An exposed aspartate sits near the end of a target helix, just past a stretch of tyrosine and valine side chains, and marks one edge of the site. The target was the secreted protein CSS2 C-terminal domain-containing protein from Pleosporineae, and the binder was a helical minibinder of 73 residues. All structures and all gains or losses in binding were computed predictions, and none was checked by experiment.

Target sequence: MRFQLVHILCLLGTAEALAIGDYEKRHSSGEEYGLGKDIAAPLEARRDIELAAGFVSQGATATLAIVSIANYLAVYIKGQSDVNSCSVISGNVDGAAWQYYATTSGPKCDTTSETKTIENAVERELKWMQENGYDSACFKMDHGGTWEGHLKIAFNGKPIASDTQCNSLKYIDL

Starting binder: QMTEEEVFRRLADFLDENPPPPDEQGRQERRQVLQDAIAAMEQGEDPEEALQEALDEADRVRAESERRERERQ

This is the structural model for those sequences.
């Protein structure tokens, strides 16, 4: 039949133009606005990423292509890091609506984490959702440096949670 | 035929093996080249060919980025 990237079609053909208006973003591609201060980072690329979850909702889940979704998201998350973007990006993959942005306690929204490390973190998040019967979740990712990744995922046609909703529950370590 | 998982695994490997280009223009161009390749595959282009062309173009983008950086000192 057709190549399995059919699941990706929702990402580029339509979803990239569907920036969430409530977040007041210029465009999904984001704009670079870091302060330009270089910080000598430790070898954080080899560290495990610590995960926390905030707001969740329960719902029936479809069969999840966890590895495929995690690979996809890791490429996009690393793509934002590579351009040092703090801007929000969003899309759809394999029935999941998603949104990502980085925040930082330093001058740049990049991470030294390798893409493979980010993929493993997203796999852990998706497995956690599946194990608990969650079809919507807000996640934070960090590695002890200045970068903090915010990933929101929603299945079943649910809207992406707002930051207010995400923070309505205290984040708990995964 | 290449699967979705294989495509993104190769993209992840590329990103981890090839640091971002040194200037802002090069970094933005590389991101766009890779995103255009994904879109091309979604439009039905052969994934292996589209991916290889994108990786080759990303290498050209890096080379030009490095040339611009040398010219700035």
């Amino acid at each position: 039949m057709r190549f399995q990237l059919v699941h990706i079609l929702c990402l580029l053909g339509t979803a990239e133009a569907l920036a969430i208006g409530d977040y007041e973003k210029r465009h999904s591609s984001g704009e670079e606005y870091g302060l330009g201060k270089d910080i000598a980072a430790p070898l954080e690329a080899r560290r495990d990423i610590e995960l926390a979850a905030g707001f969740v909702s329960q719902g029936a889940t479809a069969t999840l292509a966890i590895v495929s979704i995690a690979n996809y998201l890791a490429v996009y998350i690393k793509g934002q890091s590579d351009v040092n973007s703090c801007s929000v990006i969003s899309g759809n993959v394999d029935g999941a609506a998603w949104q990502y942005y980085a925040t930082t306690s330093g001058p740049k929204c990049d991470t030294t984490s390798e893409t493979k490390t980010i993929e493993n973190a997203v796999e852990r998040e998706l497995k956690w959702m599946q194990e608990n019967g969650y079809d919507s979740a807000c996640f934070k990712m960090d590695h002890g440096g200045t970068w903090e990744g915010h990933l929101k995922i929603a299945f079943n046609g649910k809207p992406i949670a707002s930051d207010t909703q995400c923070n309505s529950l205290k984040y708990i370590d995964l | 035929q290449m699967t979705e998982e294989e495509v993104f695994r190769r993209l992840a490997d590329f990103l981890d093996e090839n640091p971002p280009p040194p200037d802002e223009q090069g970094r933005q161009e590389r991101r766009q080249v890779l995103q255009d390749a994904i879109a091309a595959m979604e439009q039905g282009e052969d994934p292996e060919e589209a991916l290889q062309e994108a990786l080759d173009e990303a290498d050209r983008v890096r080379a030009e980025s490095e040339r611009r950086e040398r010219e700035r000192q």

In the starting model, the binder's first helix laid F8 against target N71, Y72 and V75, with L11 and L15 also on V75. Binder D16 hydrogen-bonded to target T115 and K116. From the second helix, R30 formed a salt bridge with that target aspartate, D82, while R31 hydrogen-bonded to target Q80, and Q35 and I38 rested on target Y76. Each mutant was built on the current lead, the best design up to that point, and compared with it.

## R9Y

With R9Y, the modelled interface deteriorated sharply. Binder R9, on the first helix, had only grazed target N71, and the tyrosine mutant could not be placed reliably on the target. A rigid aromatic ring may have been harder to accommodate than a flexible, charged chain, but so faint a contact did not explain so large a loss.

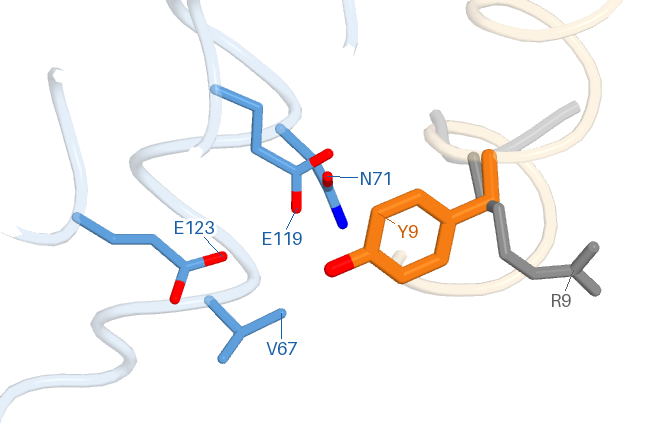
R9Y overlaid on the earlier pose, with the old side chain in gray, the new one in orange, and target V67, N71, E119 and E123 in blue. The close-ups each come from a single predicted structure, whose polar contacts are dashed; the discussion ignores those that don't recur across predictions.

## E24K/E42Q

The double swap E24K/E42Q caused a large deterioration in the modelled interface. Neither glutamate, both on the binder's second helix, had kept up a contact with the target, and the mutant had no dependable binding arrangement. Making the binder less negative could have altered its own helices or its long-range attraction to the target, though the contacts offered no explanation.

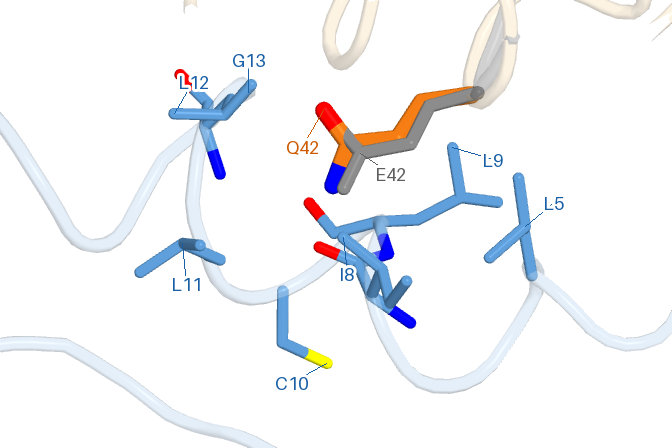
E42Q superimposed on the earlier pose, with target L5 and I8 through G13.

## R27W/E42D

The modelled interface deteriorated badly under R27W/E42D. On the second helix, R27 had brushed target D82 and V83, and the tryptophan settled against V83. Binder D42, unlike the glutamate before it, reached the target's N-terminal segment, forming a backbone hydrogen bond with R2 and leaning on V6. The binder shifted, so that its E4 met target F3 and its Q28 left target V83. New contacts evidently did not guarantee a better prediction, and neither swap could be blamed separately.

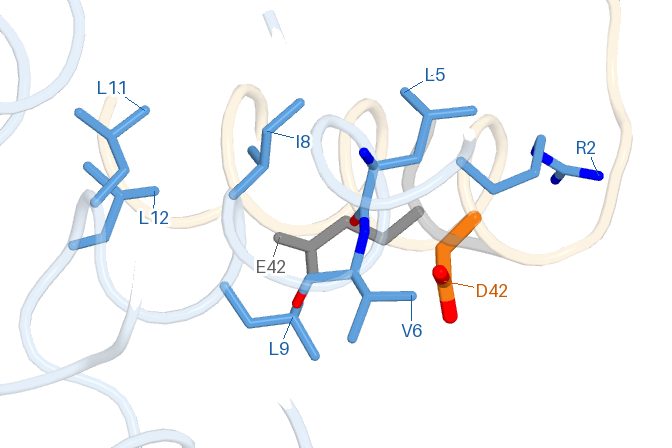
E42D with the target's N-terminal residues, including R2, L5 and V6.

## F8N/P47D

Combining F8N with P47D made the modelled interface deteriorate severely. Binder F8 had spread its ring over target N71, Y72 and V75, whereas P47, on the third helix, had no lasting contact. The mutant found no convincing position. A small polar asparagine is a poor substitute for a ring on a largely nonpolar patch, which made F8N the likelier cause, although this pair could not establish that.

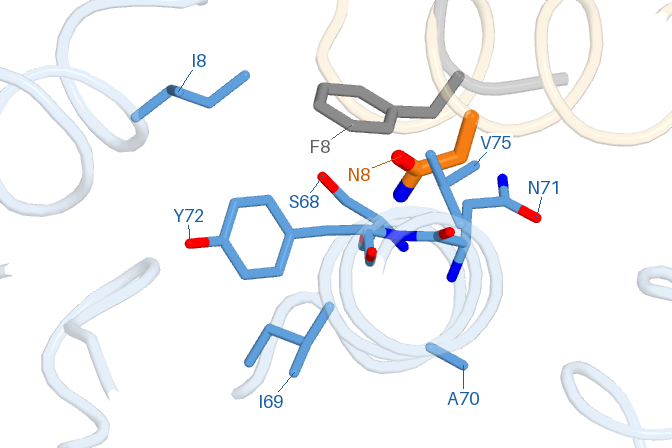
F8N laid onto the earlier pose, near target S68, N71, Y72 and V75.

## F8Q

F8Q alone also brought a steep deterioration of the modelled interface. The ring's packing against target N71, Y72 and V75 gave way to an uncertain placement of the whole binder. Glutamine reaches farther than asparagine but ends in the same polar amide. With no second swap involved, the result suggested that this position needed a broad hydrophobic surface.

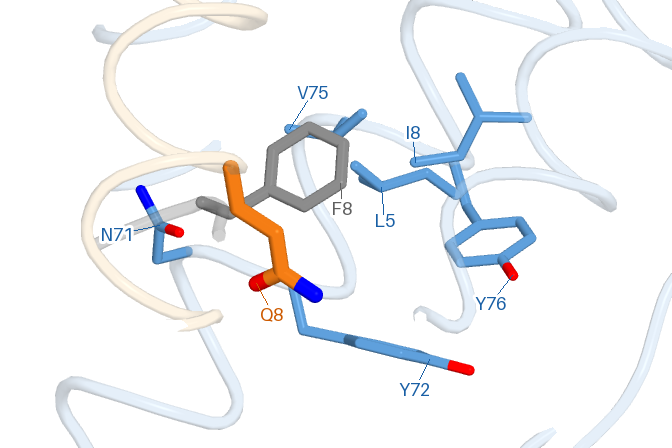
F8Q shown with target N71, Y72, V75 and Y76.

## A12L

After A12L, the modelled interface deteriorated greatly. Binder A12 had tucked its methyl group against target T115, and no trustworthy pose emerged with leucine. The first helix probably lay too close to the target here for a larger side chain. Crowding could also have disturbed the hydrogen bonds made by binder D16, one turn along.

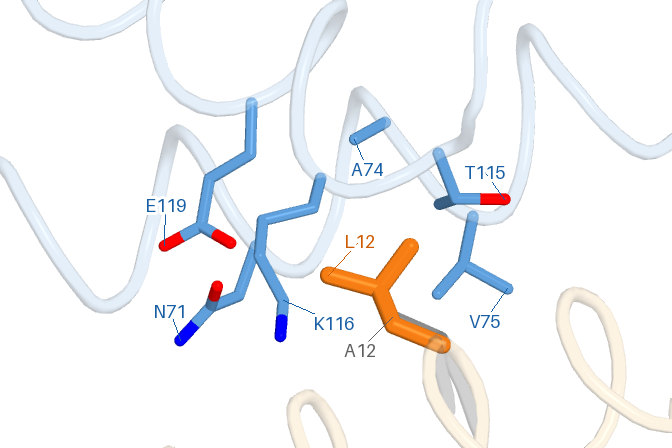
A12L placed on the earlier pose, among target N71, A74, V75, T115 and K116.

## D13N/R30K

D13N/R30K led to a major deterioration in the modelled interface. Binder D13, on the first helix, had no regular target partner, but R30 had supplied the salt bridge to target D82. The mutant's position was unresolved. Lysine keeps the positive charge while giving up some reach and the flat guanidinium group that pairs well with a carboxylate. That was a plausible cause, though D13N could have contributed.

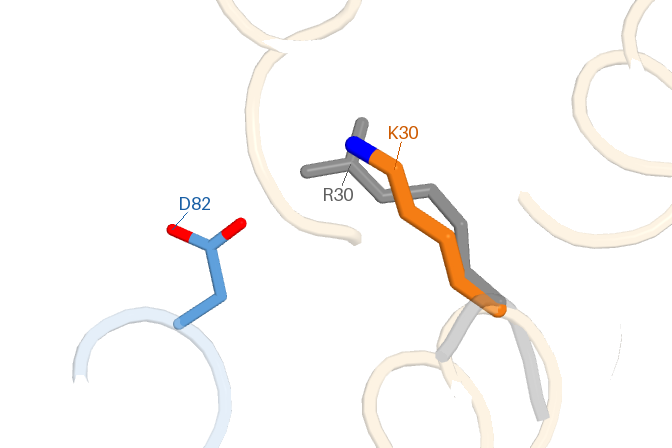
R30K overlaid on the earlier pose beside target D82.

## E5R/D13S

The modelled interface deteriorated heavily with E5R/D13S. On the first helix, E5 had lightly touched target V67 and N71, and D13 had no stable contact. No reliable complex was obtained. Both swaps removed negative charge, but the old contacts did not show why that should matter. The starting design remained the current lead.

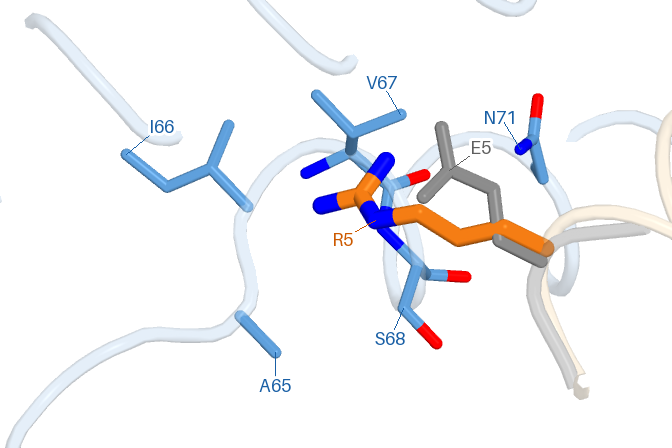
E5R superimposed on the earlier pose, near target V67, S68 and N71.

## P47R

P47R improved the modelled interface and became the current lead. Neither proline nor arginine at this third-helix position held a contact with the target. The binder did shift, however, bringing its R27 against target V83. The benefit was presumably indirect, perhaps through a change in backbone freedom or overall charge.

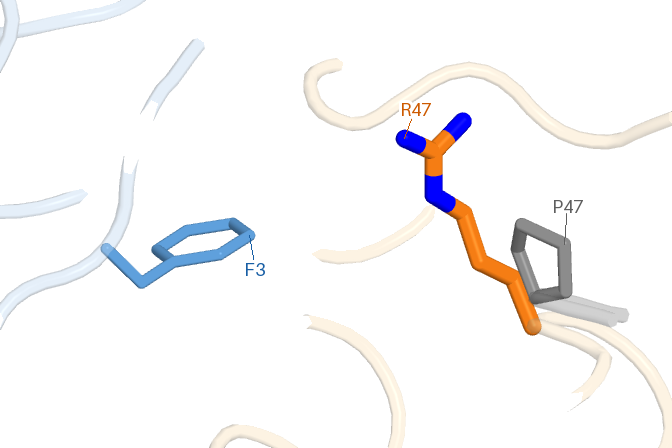
P47R shown with target F3.

## E4Q

With E4Q added, the modelled interface improved again. In the current lead, binder E4 on the first helix had rested on target F3. The glutamine instead made glancing contact with target S68, Y72, V93 and D94, and binder R27 eased off target V83 as the pose moved. In the starting model, E4 had sat close to the like charge of target D94, so a neutral amide may have let this end of the helix approach without repulsion. E4Q/P47R was carried forward.

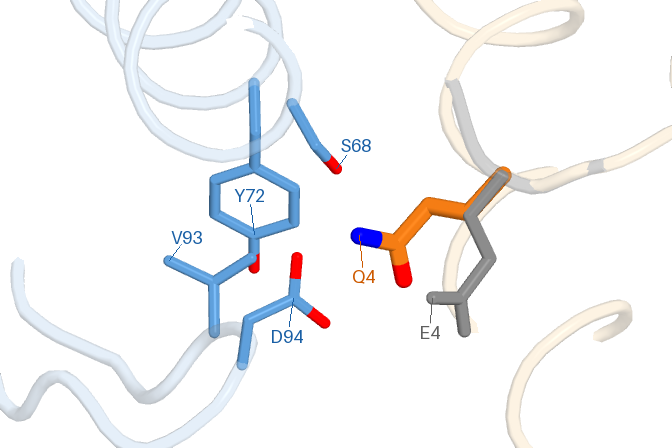
E4Q near target S68, Y72, V93 and D94, with the old binder laid onto the new pose.

## L11A

The modelled interface deteriorated with L11A, and the current lead stayed as it was. Both leucine and alanine at this first-helix position lay against target V75, although the binder moved. Alanine offers much less nonpolar surface, so the surviving contact may have buried the valine less well.

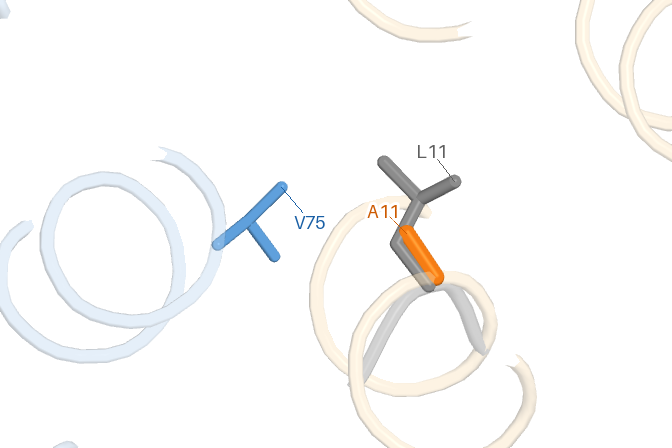
L11A beside target V75, with the old binder aligned to the new pose.

## Q4R/R27M

Q4R/R27M left the modelled interface essentially unchanged and was not kept. Binder R4 replaced the glutamine's light contacts with a hydrogen bond to target S68 and a salt bridge to D94. Binder M27 sat against target V83, where arginine had only skimmed D82 and V83. Meanwhile, the pose shifted and binder F8 lost its packing with target N71. Gains and losses may have cancelled, and an exposed salt bridge often adds little because both partners must shed water.

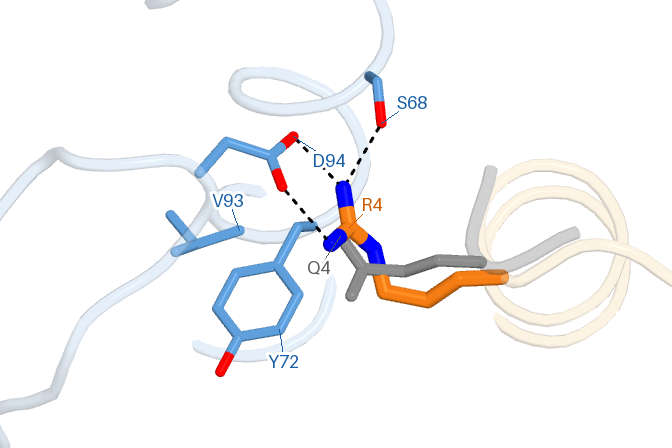
Q4R with target S68, Y72, V93 and D94.

## L11A/Q28I

Under L11A/Q28I, the modelled interface improved, and both swaps joined the current lead. On the second helix, I28 took over the glutamine's contact with target V83, while A11 now only grazed target V75. In the shifted pose, binder Q4 hydrogen-bonded to target D94, binder R27 hydrogen-bonded to the backbone of target D82, and binder F8 traded target V75 for S68.

L11A alone had harmed the same parent, so Q28I made the difference, probably because a branched hydrocarbon suits a valine better than an amide does. Whether isoleucine needed the smaller residue at position 11 was not tested.

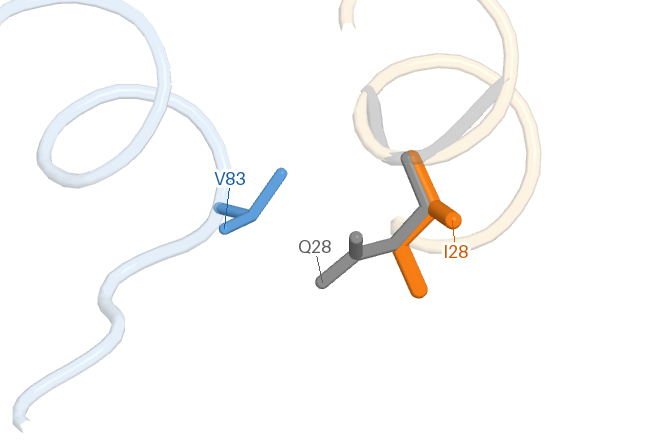
Q28I beside target V83, with the old binder superimposed on the new pose.

## R31K/I38T

A large deterioration of the modelled interface followed R31K/I38T, and the pair was dropped. Both swaps lay on the second helix. Binder K31 preserved the arginine's packing with target G79 and V83 and its hydrogen bond to Q80. Binder T38, however, scarcely reached target Y76, where isoleucine had covered both Y72 and Y76. As the binder moved, its F8 left target S68 for V75 and Y76, and its A11 closed on V75. Lost hydrophobic cover over the tyrosines seemed the likelier cause, but R31K could not be cleared.

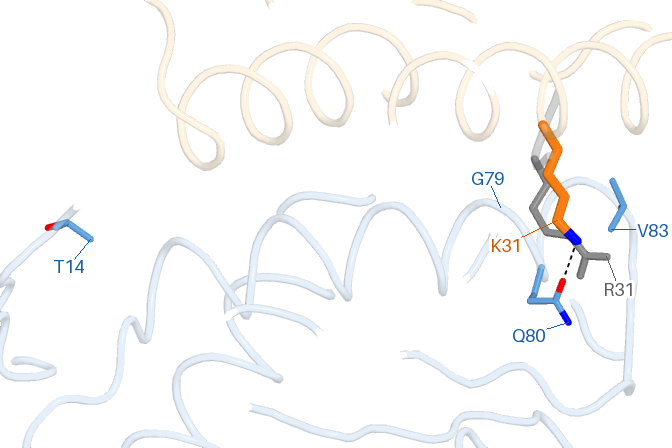
R31K with target T14, G79, Q80 and V83.

## E45Q

The modelled interface held about level with E45Q, which was not retained. This binder loop position had no persistent target contact as either glutamate or glutamine. The pose shifted, but the charge here appeared to matter little.

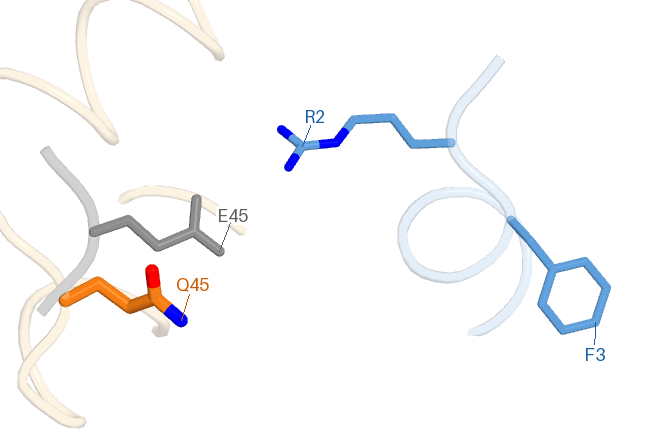
E45Q shown with target R2 and F3.

## The resulting design and what the target wants

The best design overall was E4Q/L11A/Q28I/P47R. Its modelled interface was greatly improved over the start and was predicted with confidence.

Final binder: QMTQEEVFRRAADFLDENPPPPDEQGRIERRQVLQDAIAAMEQGEDREEALQEALDEADRVRAESERRERERQ

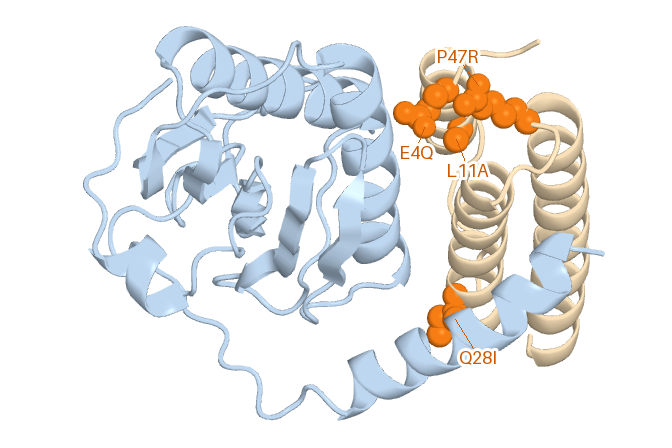
The whole final complex, with the target in pale blue, the binder in pale orange, and the side chains changed from the start as orange spheres.

On the binder's first helix, the predictions favored phenylalanine at position 8 against target S68, N71 and Y72, and a small residue at 12. At position 4, neutral glutamine was preferred to glutamate and ended up hydrogen-bonded to target S68 and D94. Binder L15 on target V75 and K78, and binder D16 bonded to target T115 and K116, persisted but were never varied.

On the second helix, the favored arrangement put isoleucine at 28 against target V83 and isoleucine at 38 across target Y72 and Y76. Binder arginines 27 and 30 engaged the backbone and side chain of target D82, respectively, and arginine 31 bonded to target Q80. Outside the contact surface, arginine was preferred to proline at binder position 47.

The predictions argued against a polar amide at binder position 8, leucine at 12, and alanine at 11 without I28. Lysine at 30 or 31 and threonine at 38 also looked risky, although each was seen only alongside another swap.